The target is a MazG-like family protein from Clostridium.

Target sequence: MENNQDLKIMVDDIEMLLDGILLSGVSVTLGGTLREVNRLAVSCDKFGLKEGASMLFKLEEALKMKRHSLNFDLDEVVKILAVLGSYVSLIKDKMKKL

Starting minibinder sequence: PKTLIELVEELAQTEEGRRAIRLVLEDFPDLDEEEEARIRAILAGKPIDPERQREHKRRYGEALLNGRAPQ

Predicted starting complex, target first:
């Protein structure tokens, strides 16, 4: 099931992204991280996971605000990461059954 | 090893977890009909745990500011 393996790779990449942001904190989540968030959001959308892609695009936008510091909303980023972490956990558990 | 239902019951205790459950239901509409109904029943019946909600939010915020993993 090639689509199942590709989906698994993408979900693992999203998990790694989220873990990296949490380990490094907001002070180091800059250009490379933003490009990876966008890549995974686009990939998620291509898999038809519209809600997951929407959350990743929201994460990208929230992190972009950090560059300006005037509009950065840490609480929003916290909420988005928590939702995405739970989303990934649920998908990984669902995929164990495939 | 947790079942999907056990994971859903755990996650439903926070608003972010409940939102994640709803996103999965929208993105994976081909879930088993009985299993989906059980998940929706849990969302309808399970109250948010205010202490868990506050702790979850505080730990994520702390991790993002200090670069430490949430616990």
């Amino acid at each position: 099931m090639e689509n199942n393996q590709d989906l698994k790779i993408m979900v693992d990449d999203i998990e790694m992204l989220l873990d990296g942001i949490l380990l490094s904190g907001v002070s180091v989540t800059l250009g490379g991280t933003l490009r990876e968030v966008n890549r995974l959001a686009v990939s998620c959308d291509k898999f038809g996971l519209k809600e997951g892609a929407s959350m990743l695009f929201k994460l990208e936008e929230a992190l972009k605000m950090k560059r300006h510091s005037l509009n950065f909303d840490l609480d929003e980023v916290v909420k988005i990461l928590a939702v995405l972490g739970s989303y990934v956990s649920l998908i990984k558990d669902k995929m164990k059954k495939l | 090893p947790k079942t999907l239902i056990e994971l859903v019951e755990e996650l439903a205790q926070t608003e972010e977890g409940r939102r994640a459950i709803r996103l999965v239901l929208e993105d994976f509409p081909d879930l088993d009909e009985e299993e989906e109904a059980r998940i929706r029943a849990i969302l309808a019946g399970k109250p948010i745990d205010p202490e868990r909600q506050r702790e979850h939010k505080r730990r994520y915020g702390e991790a993002l500011l200090n670069g430490r993993a949430p616990q």

All structures and effects on binding described here are a model's predictions, presumably reasonable but not measured.

The first candidate changes binder Gly17 to Gln and Asp27 to Asn, and comes out far behind the starting design in the prediction. Asp27 hydrogen-bonds to target Tyr87 and the target backbone at Lys50, Glu51 and Gly52, while Gly17 grazes target Ser86. The variant cannot be placed reliably. Asn may suit the backbone NH groups less well than a carboxylate, or Gln may crowd the interface.

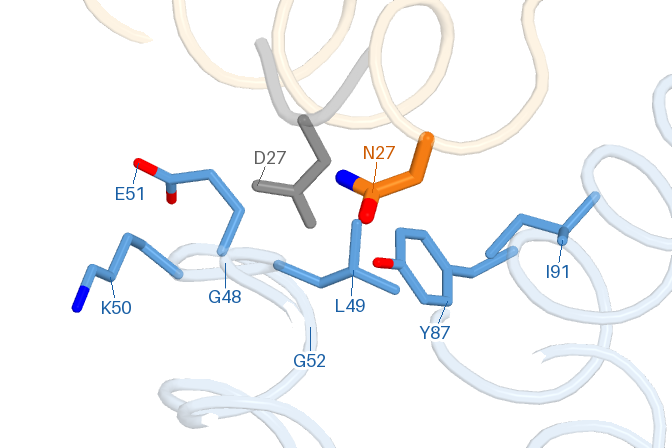
Asp27 to Asn on the earlier pose, near target Lys50, Glu51, Gly52 and Tyr87, with the old side chain gray, the new orange and target residues blue. In every panel, a dashed line is a polar contact in that particular model; some don't hold up in repeat predictions, and the text doesn't count them.

With Glu26 to Arg and Lys57 to Ile, the modelled interaction gets stronger. In helix 2, Arg26 replaces an acid lying against target Glu51 and forms a salt bridge with it. In helix 4, Ile57 gives up a salt bridge to target Asp75, but removes a like charge beside target Lys79 and rests on target Val78. Either substitution may relieve repulsion, and both enter the working design.

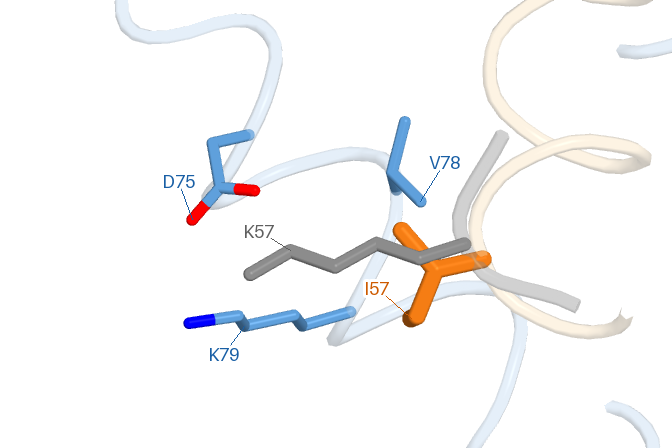
Lys57 to Ile beside target Asp75, Val78 and Lys79.

Leu4 to Met, Phe28 to Leu and His56 to Val together come out ahead in the prediction. Met4 keeps a backbone hydrogen bond to target Asp93, loop residue Leu28 retains target Ile91 and Lys94 but leaves Leu49, and Val56 largely withdraws from target Ala82. These contacts do not explain the gain, though a new salt bridge from binder Glu35 to target Lys94 may contribute. All three substitutions are kept.

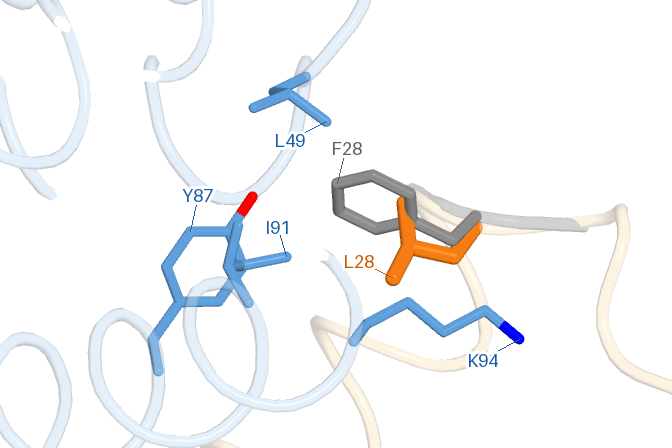
Phe28 to Leu among target Leu49, Tyr87, Ile91 and Lys94.

Changing Leu7 to Lys, Leu11 to Phe and Leu31 to Asp makes the modelled interaction much weaker. In the working design, the two helix 1 leucines cover target Leu90, and loop residue Leu31 lies against target Lys94. No dependable pose emerges, perhaps because added charge and bulk disrupt this nonpolar packing.

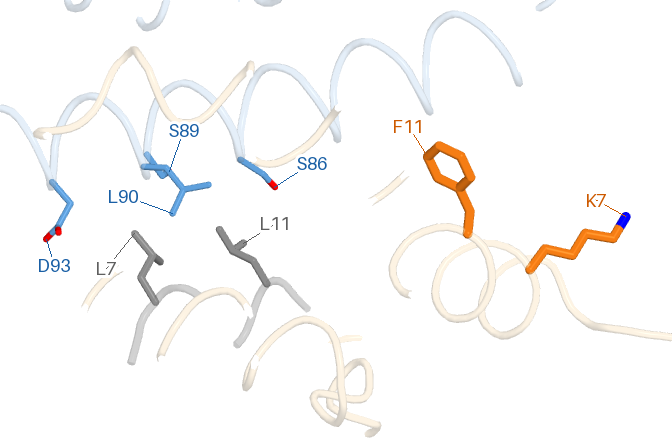
Leu7 to Lys and Leu11 to Phe on the earlier pose, with target Ser86, Ser89, Leu90 and Asp93.

The next candidate, Asp27 to Ser with Leu64 to Glu, falls far behind in the prediction. Its placement is uncertain. Ser is probably too short to reproduce the Asp27 hydrogen bonds, and Glu would bring charge into the hydrophobic pocket that Leu64 fills, lined by target residues including Leu22, Val26, Leu74 and Leu81.

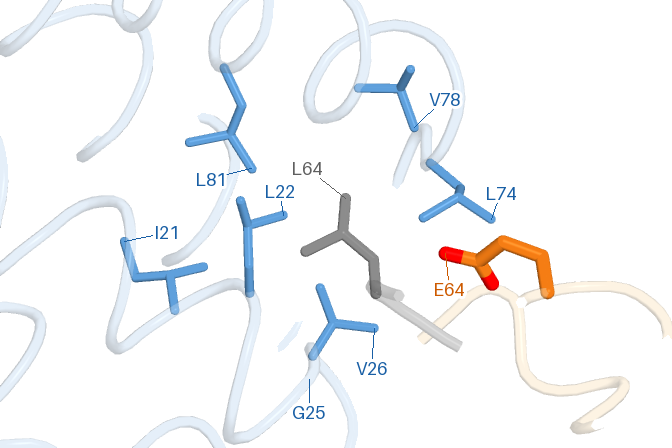
Leu64 to Glu on the earlier pose, among target Leu22, Val26, Leu74 and Leu81.

When Leu7 to Lys and Leu11 to Phe are made with Leu31 intact, the modelled interaction gets much weaker. The pair is thus enough to leave the pose unresolved. Their separate effects are unknown, but target Ser86, Ser89 and Leu90 appear better matched by the two leucines.

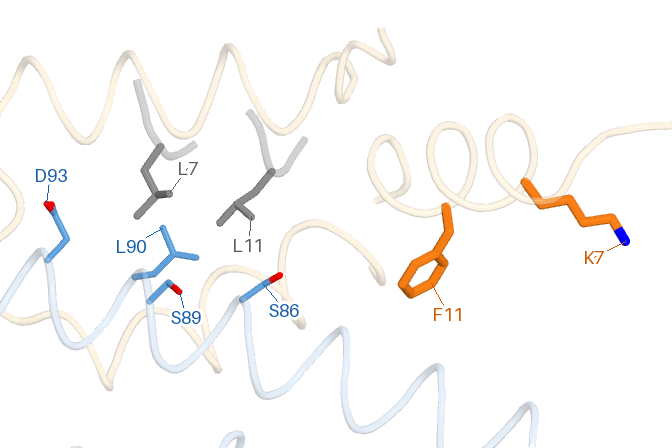
Leu7 to Lys and Leu11 to Phe overlaid on the earlier pose, facing target Ser86, Ser89 and Leu90.

Ala20 to Asn with Asp27 to His comes out far behind in the prediction. Ala20 tucks against target Val83, Ser86 and Tyr87, where a larger polar group may not fit, and His lacks the carboxylate that engages the target backbone. Either could explain why no convincing complex forms.

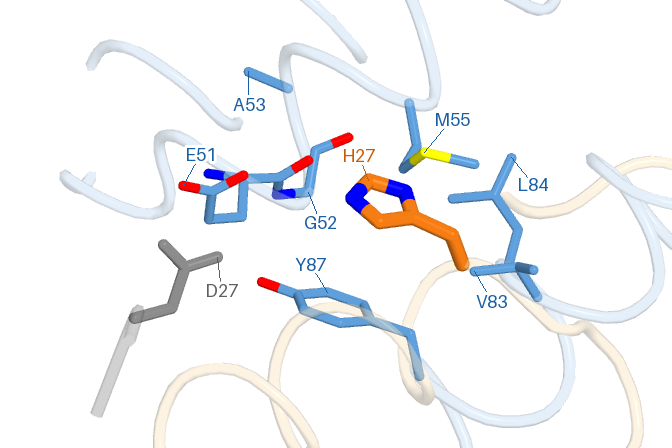
Asp27 to His on the earlier pose, near target Glu51, Gly52, Met55 and Tyr87.

The modelled interaction with Tyr60 to Phe and Arg68 to Pro gets weaker. Phe60 keeps the ring's contacts with target Leu22, Val78, Leu81 and Ala82, and Pro68 loses only a glancing contact with target Leu23. The contacts offer little explanation; the missing hydroxyl or a stiffer loop may matter.

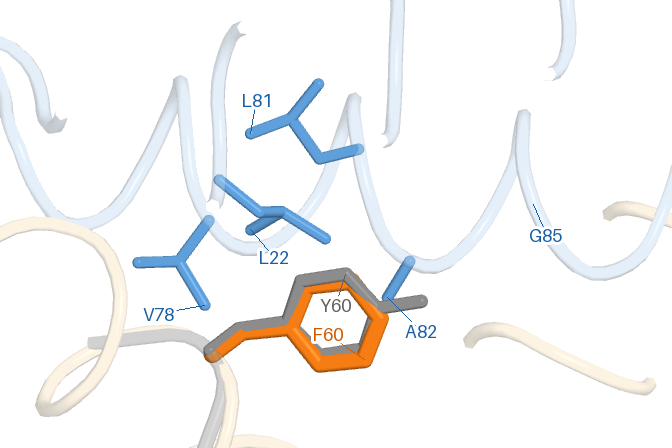
Tyr60 to Phe against target Leu22, Val78, Leu81 and Ala82.

Leu11 to Ile and Leu23 to Arg put the next candidate far behind in the prediction, without a trustworthy pose. Leu23 normally sits against target Glu51, Met55 and Tyr87. Despite the nearby acid, Arg may suit this partly nonpolar site poorly, and beta-branched Ile11 could disturb packing at target Leu90.

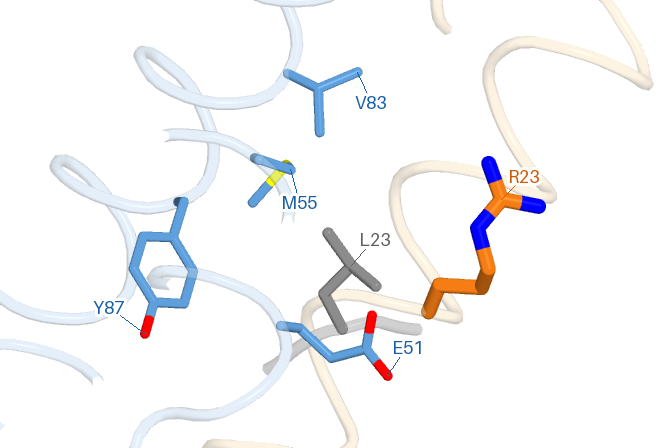
Leu23 to Arg near target Glu51, Met55, Val83 and Tyr87.

Combining Leu23 to Phe, Asp27 to Trp and Tyr60 to Ile leaves the modelled interaction much weaker. No binding mode is well supported. Two large rings probably crowd helix 2 near target Tyr87, while the Asp27 carboxylate and the ring covering target Leu81 are both removed.

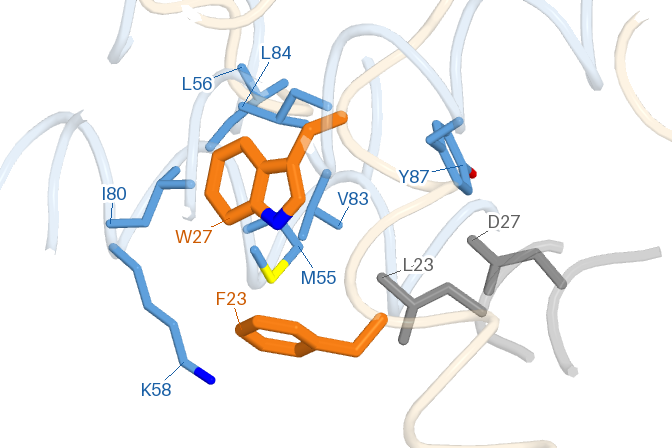
Asp27 to Trp and Leu23 to Phe on the earlier pose, with target Met55, Val83, Leu84 and Tyr87.

A candidate with Met4 to Tyr and Glu16 to Phe comes out ahead in the prediction. Where Met4 offers a backbone hydrogen bond, Tyr4 lies across target Leu90, Asp93 and Lys94. Phe16 meets the same target residues as Glu16, namely Lys79, Ala82 and Val83, but plausibly suits their hydrocarbon surfaces better. Both substitutions join the working design, their individual shares unknown.

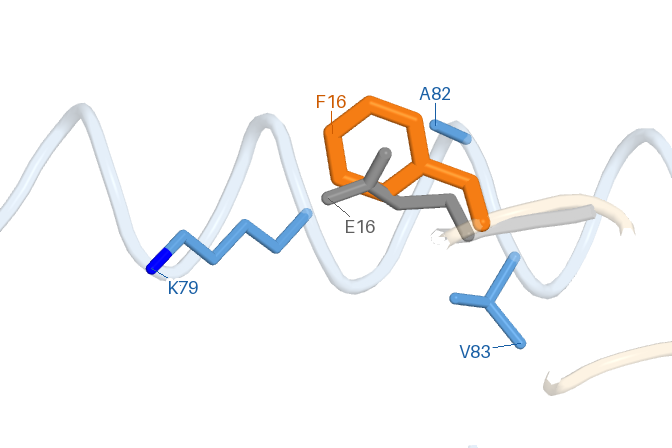
Glu16 to Phe beside target Lys79, Ala82 and Val83.

After Leu28 to Lys and Ala63 to Glu, the modelled interaction gets much weaker. The binder docks differently: residue 28 leaves target Leu49 and Ile91 for target Leu74 and a salt bridge with Asp75, and residue 63 loses target Leu22. Charges at these nonpolar contacts probably disfavor the original arrangement.

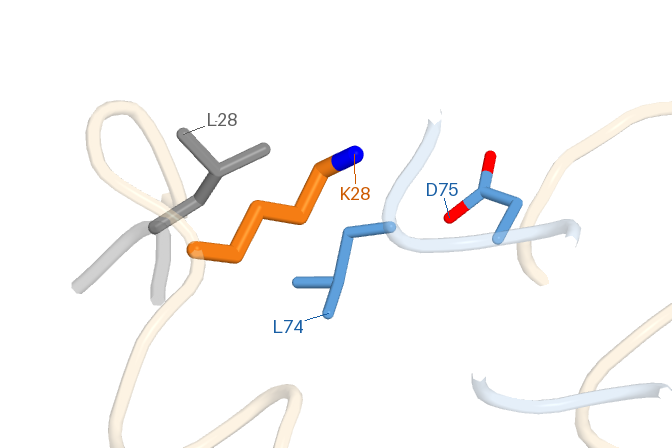
Leu28 to Lys near target Leu74 and Asp75, with the old binder laid onto the new pose.

Phe16 to His with Leu64 to Phe comes out behind in the prediction. His16 loses target Lys79. Phe64 keeps the backbone hydrogen bond to target Val26 but trades target Leu22, Val78 and Leu81 for Ile21, Gly25 and Phe72, suggesting that the ring cannot sit where leucine does.

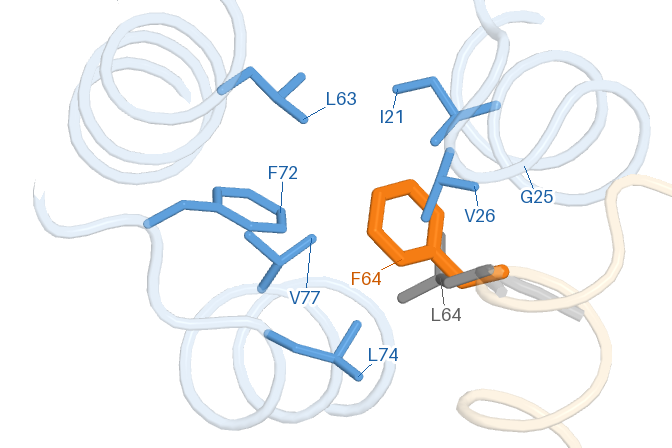
Leu64 to Phe among target Ile21, Val26, Phe72 and Leu74.

Leu23 to Met and Arg68 to Glu leave the modelled interaction about unchanged. Met23 preserves the leucine's contacts and adds target Val83, and Glu68 makes a backbone hydrogen bond with target Leu22, while binder Val24 loses target Ile91. A flexible nonpolar residue seems tolerated at position 23, but neither substitution is kept.

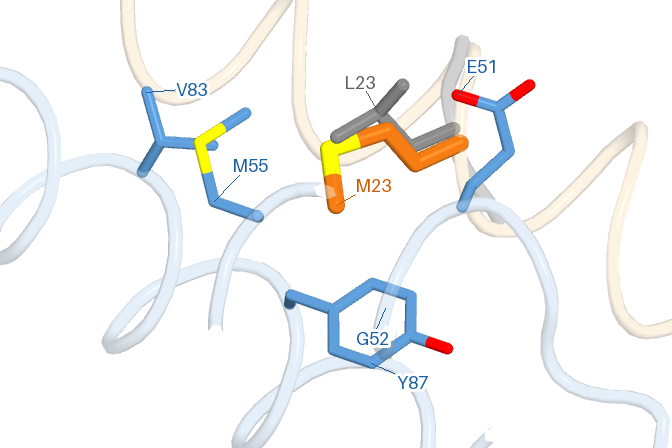
Leu23 to Met with target Glu51, Met55, Val83 and Tyr87.

With Gly17 to His, Ala63 to Gln and Leu64 to Asp, the candidate lands far behind in the prediction. His17 hydrogen-bonds to target Ser86, and Asp64 to target Ser27 and the Val26 backbone. However, the pose shifts: Asp64 abandons most of the hydrophobic pocket, Gln63 leaves target Leu22, and binder Tyr4 loses its packing. The new polar contacts apparently cannot compensate.

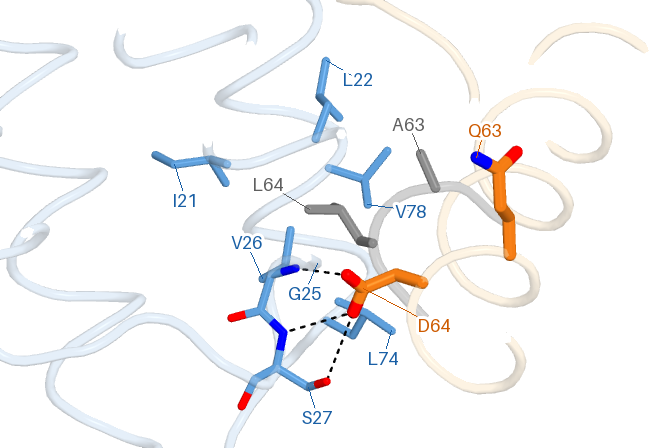
Leu64 to Asp and Ala63 to Gln near target Leu22, Val26, Ser27 and Leu74.

Tyr4 to Phe with Leu28 to Phe comes out roughly level in the prediction, and the working design stands. Phe4 still covers target Leu90, Asp93 and Lys94, and Phe28, like leucine, meets target Leu49 and Ile91. The Tyr4 hydroxyl appears dispensable, and either hydrophobic residue seems to serve at position 28.

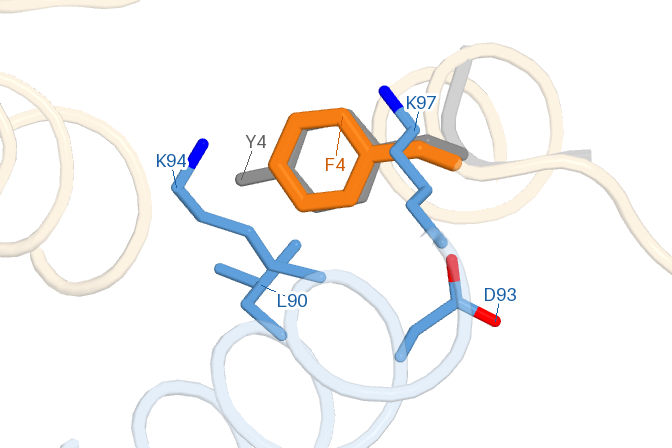
Tyr4 to Phe beside target Leu90, Asp93, Lys94 and Lys97.

Leu23 to Lys together with Tyr60 to Ile makes the modelled interaction much weaker, and the binder finds no settled position. Lys would bring charge against target Met55 and Tyr87, while Ile probably cannot span the target surface from Leu22 to Ala82 as the ring does. Either may be responsible.

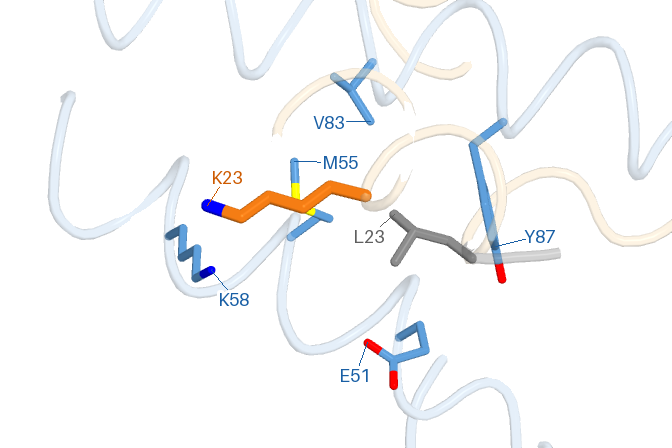
Leu23 to Lys on the earlier pose, near target Glu51, Met55, Lys58 and Tyr87.

The best design overall carries Leu4 to Tyr, Glu16 to Phe, Glu26 to Arg, Phe28 to Leu, His56 to Val and Lys57 to Ile. It comes out far ahead of the start in the prediction, with a confidently modelled interface.

Final sequence: PKTYIELVEELAQTEFGRRAIRLVLRDLPDLDEEEEARIRAILAGKPIDPERQREVIRRYGEALLNGRAPQ

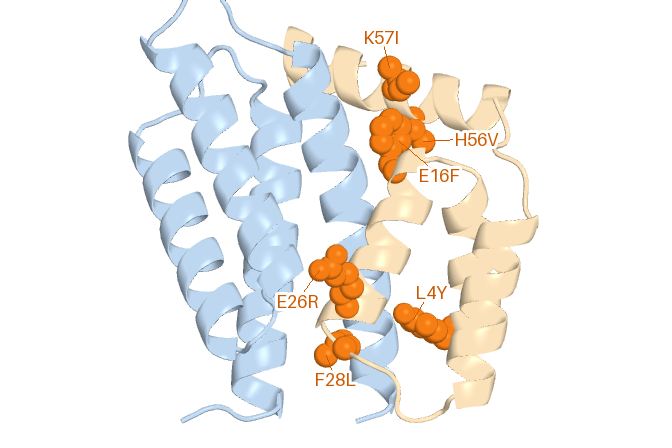
The final complex, with the target pale blue, the binder pale orange and side chains that differ from the start as orange spheres.

The predictions favor broad nonpolar coverage of the target helix running from Leu74 to Lys94. On the binder, this means an aromatic ring at position 4 and leucines at 7 and 11 around target Leu90, Phe16 and a small Ala20 by target Val83, Val24 against target Tyr87, Leu or Met at 23, and Leu or Phe at 28. Helix 4 contributes Tyr60, Ala63 and Leu64, the last filling the pocket beside target Val26. The favored polar residues have specific partners: Asp27 engages target Tyr87 and the backbone of Lys50 to Gly52, and Arg26 pairs with target Glu51.

The predictions disfavor candidates that replace Asp27, Tyr60 or Leu64, alter Leu11, enlarge Gly17 or Ala20, or put charge at binder positions 7, 23, 28 or 63. New hydrogen bonds appear to be a poor trade for lost hydrophobic packing. Because every candidate combines substitutions, these preferences for individual positions remain inferences.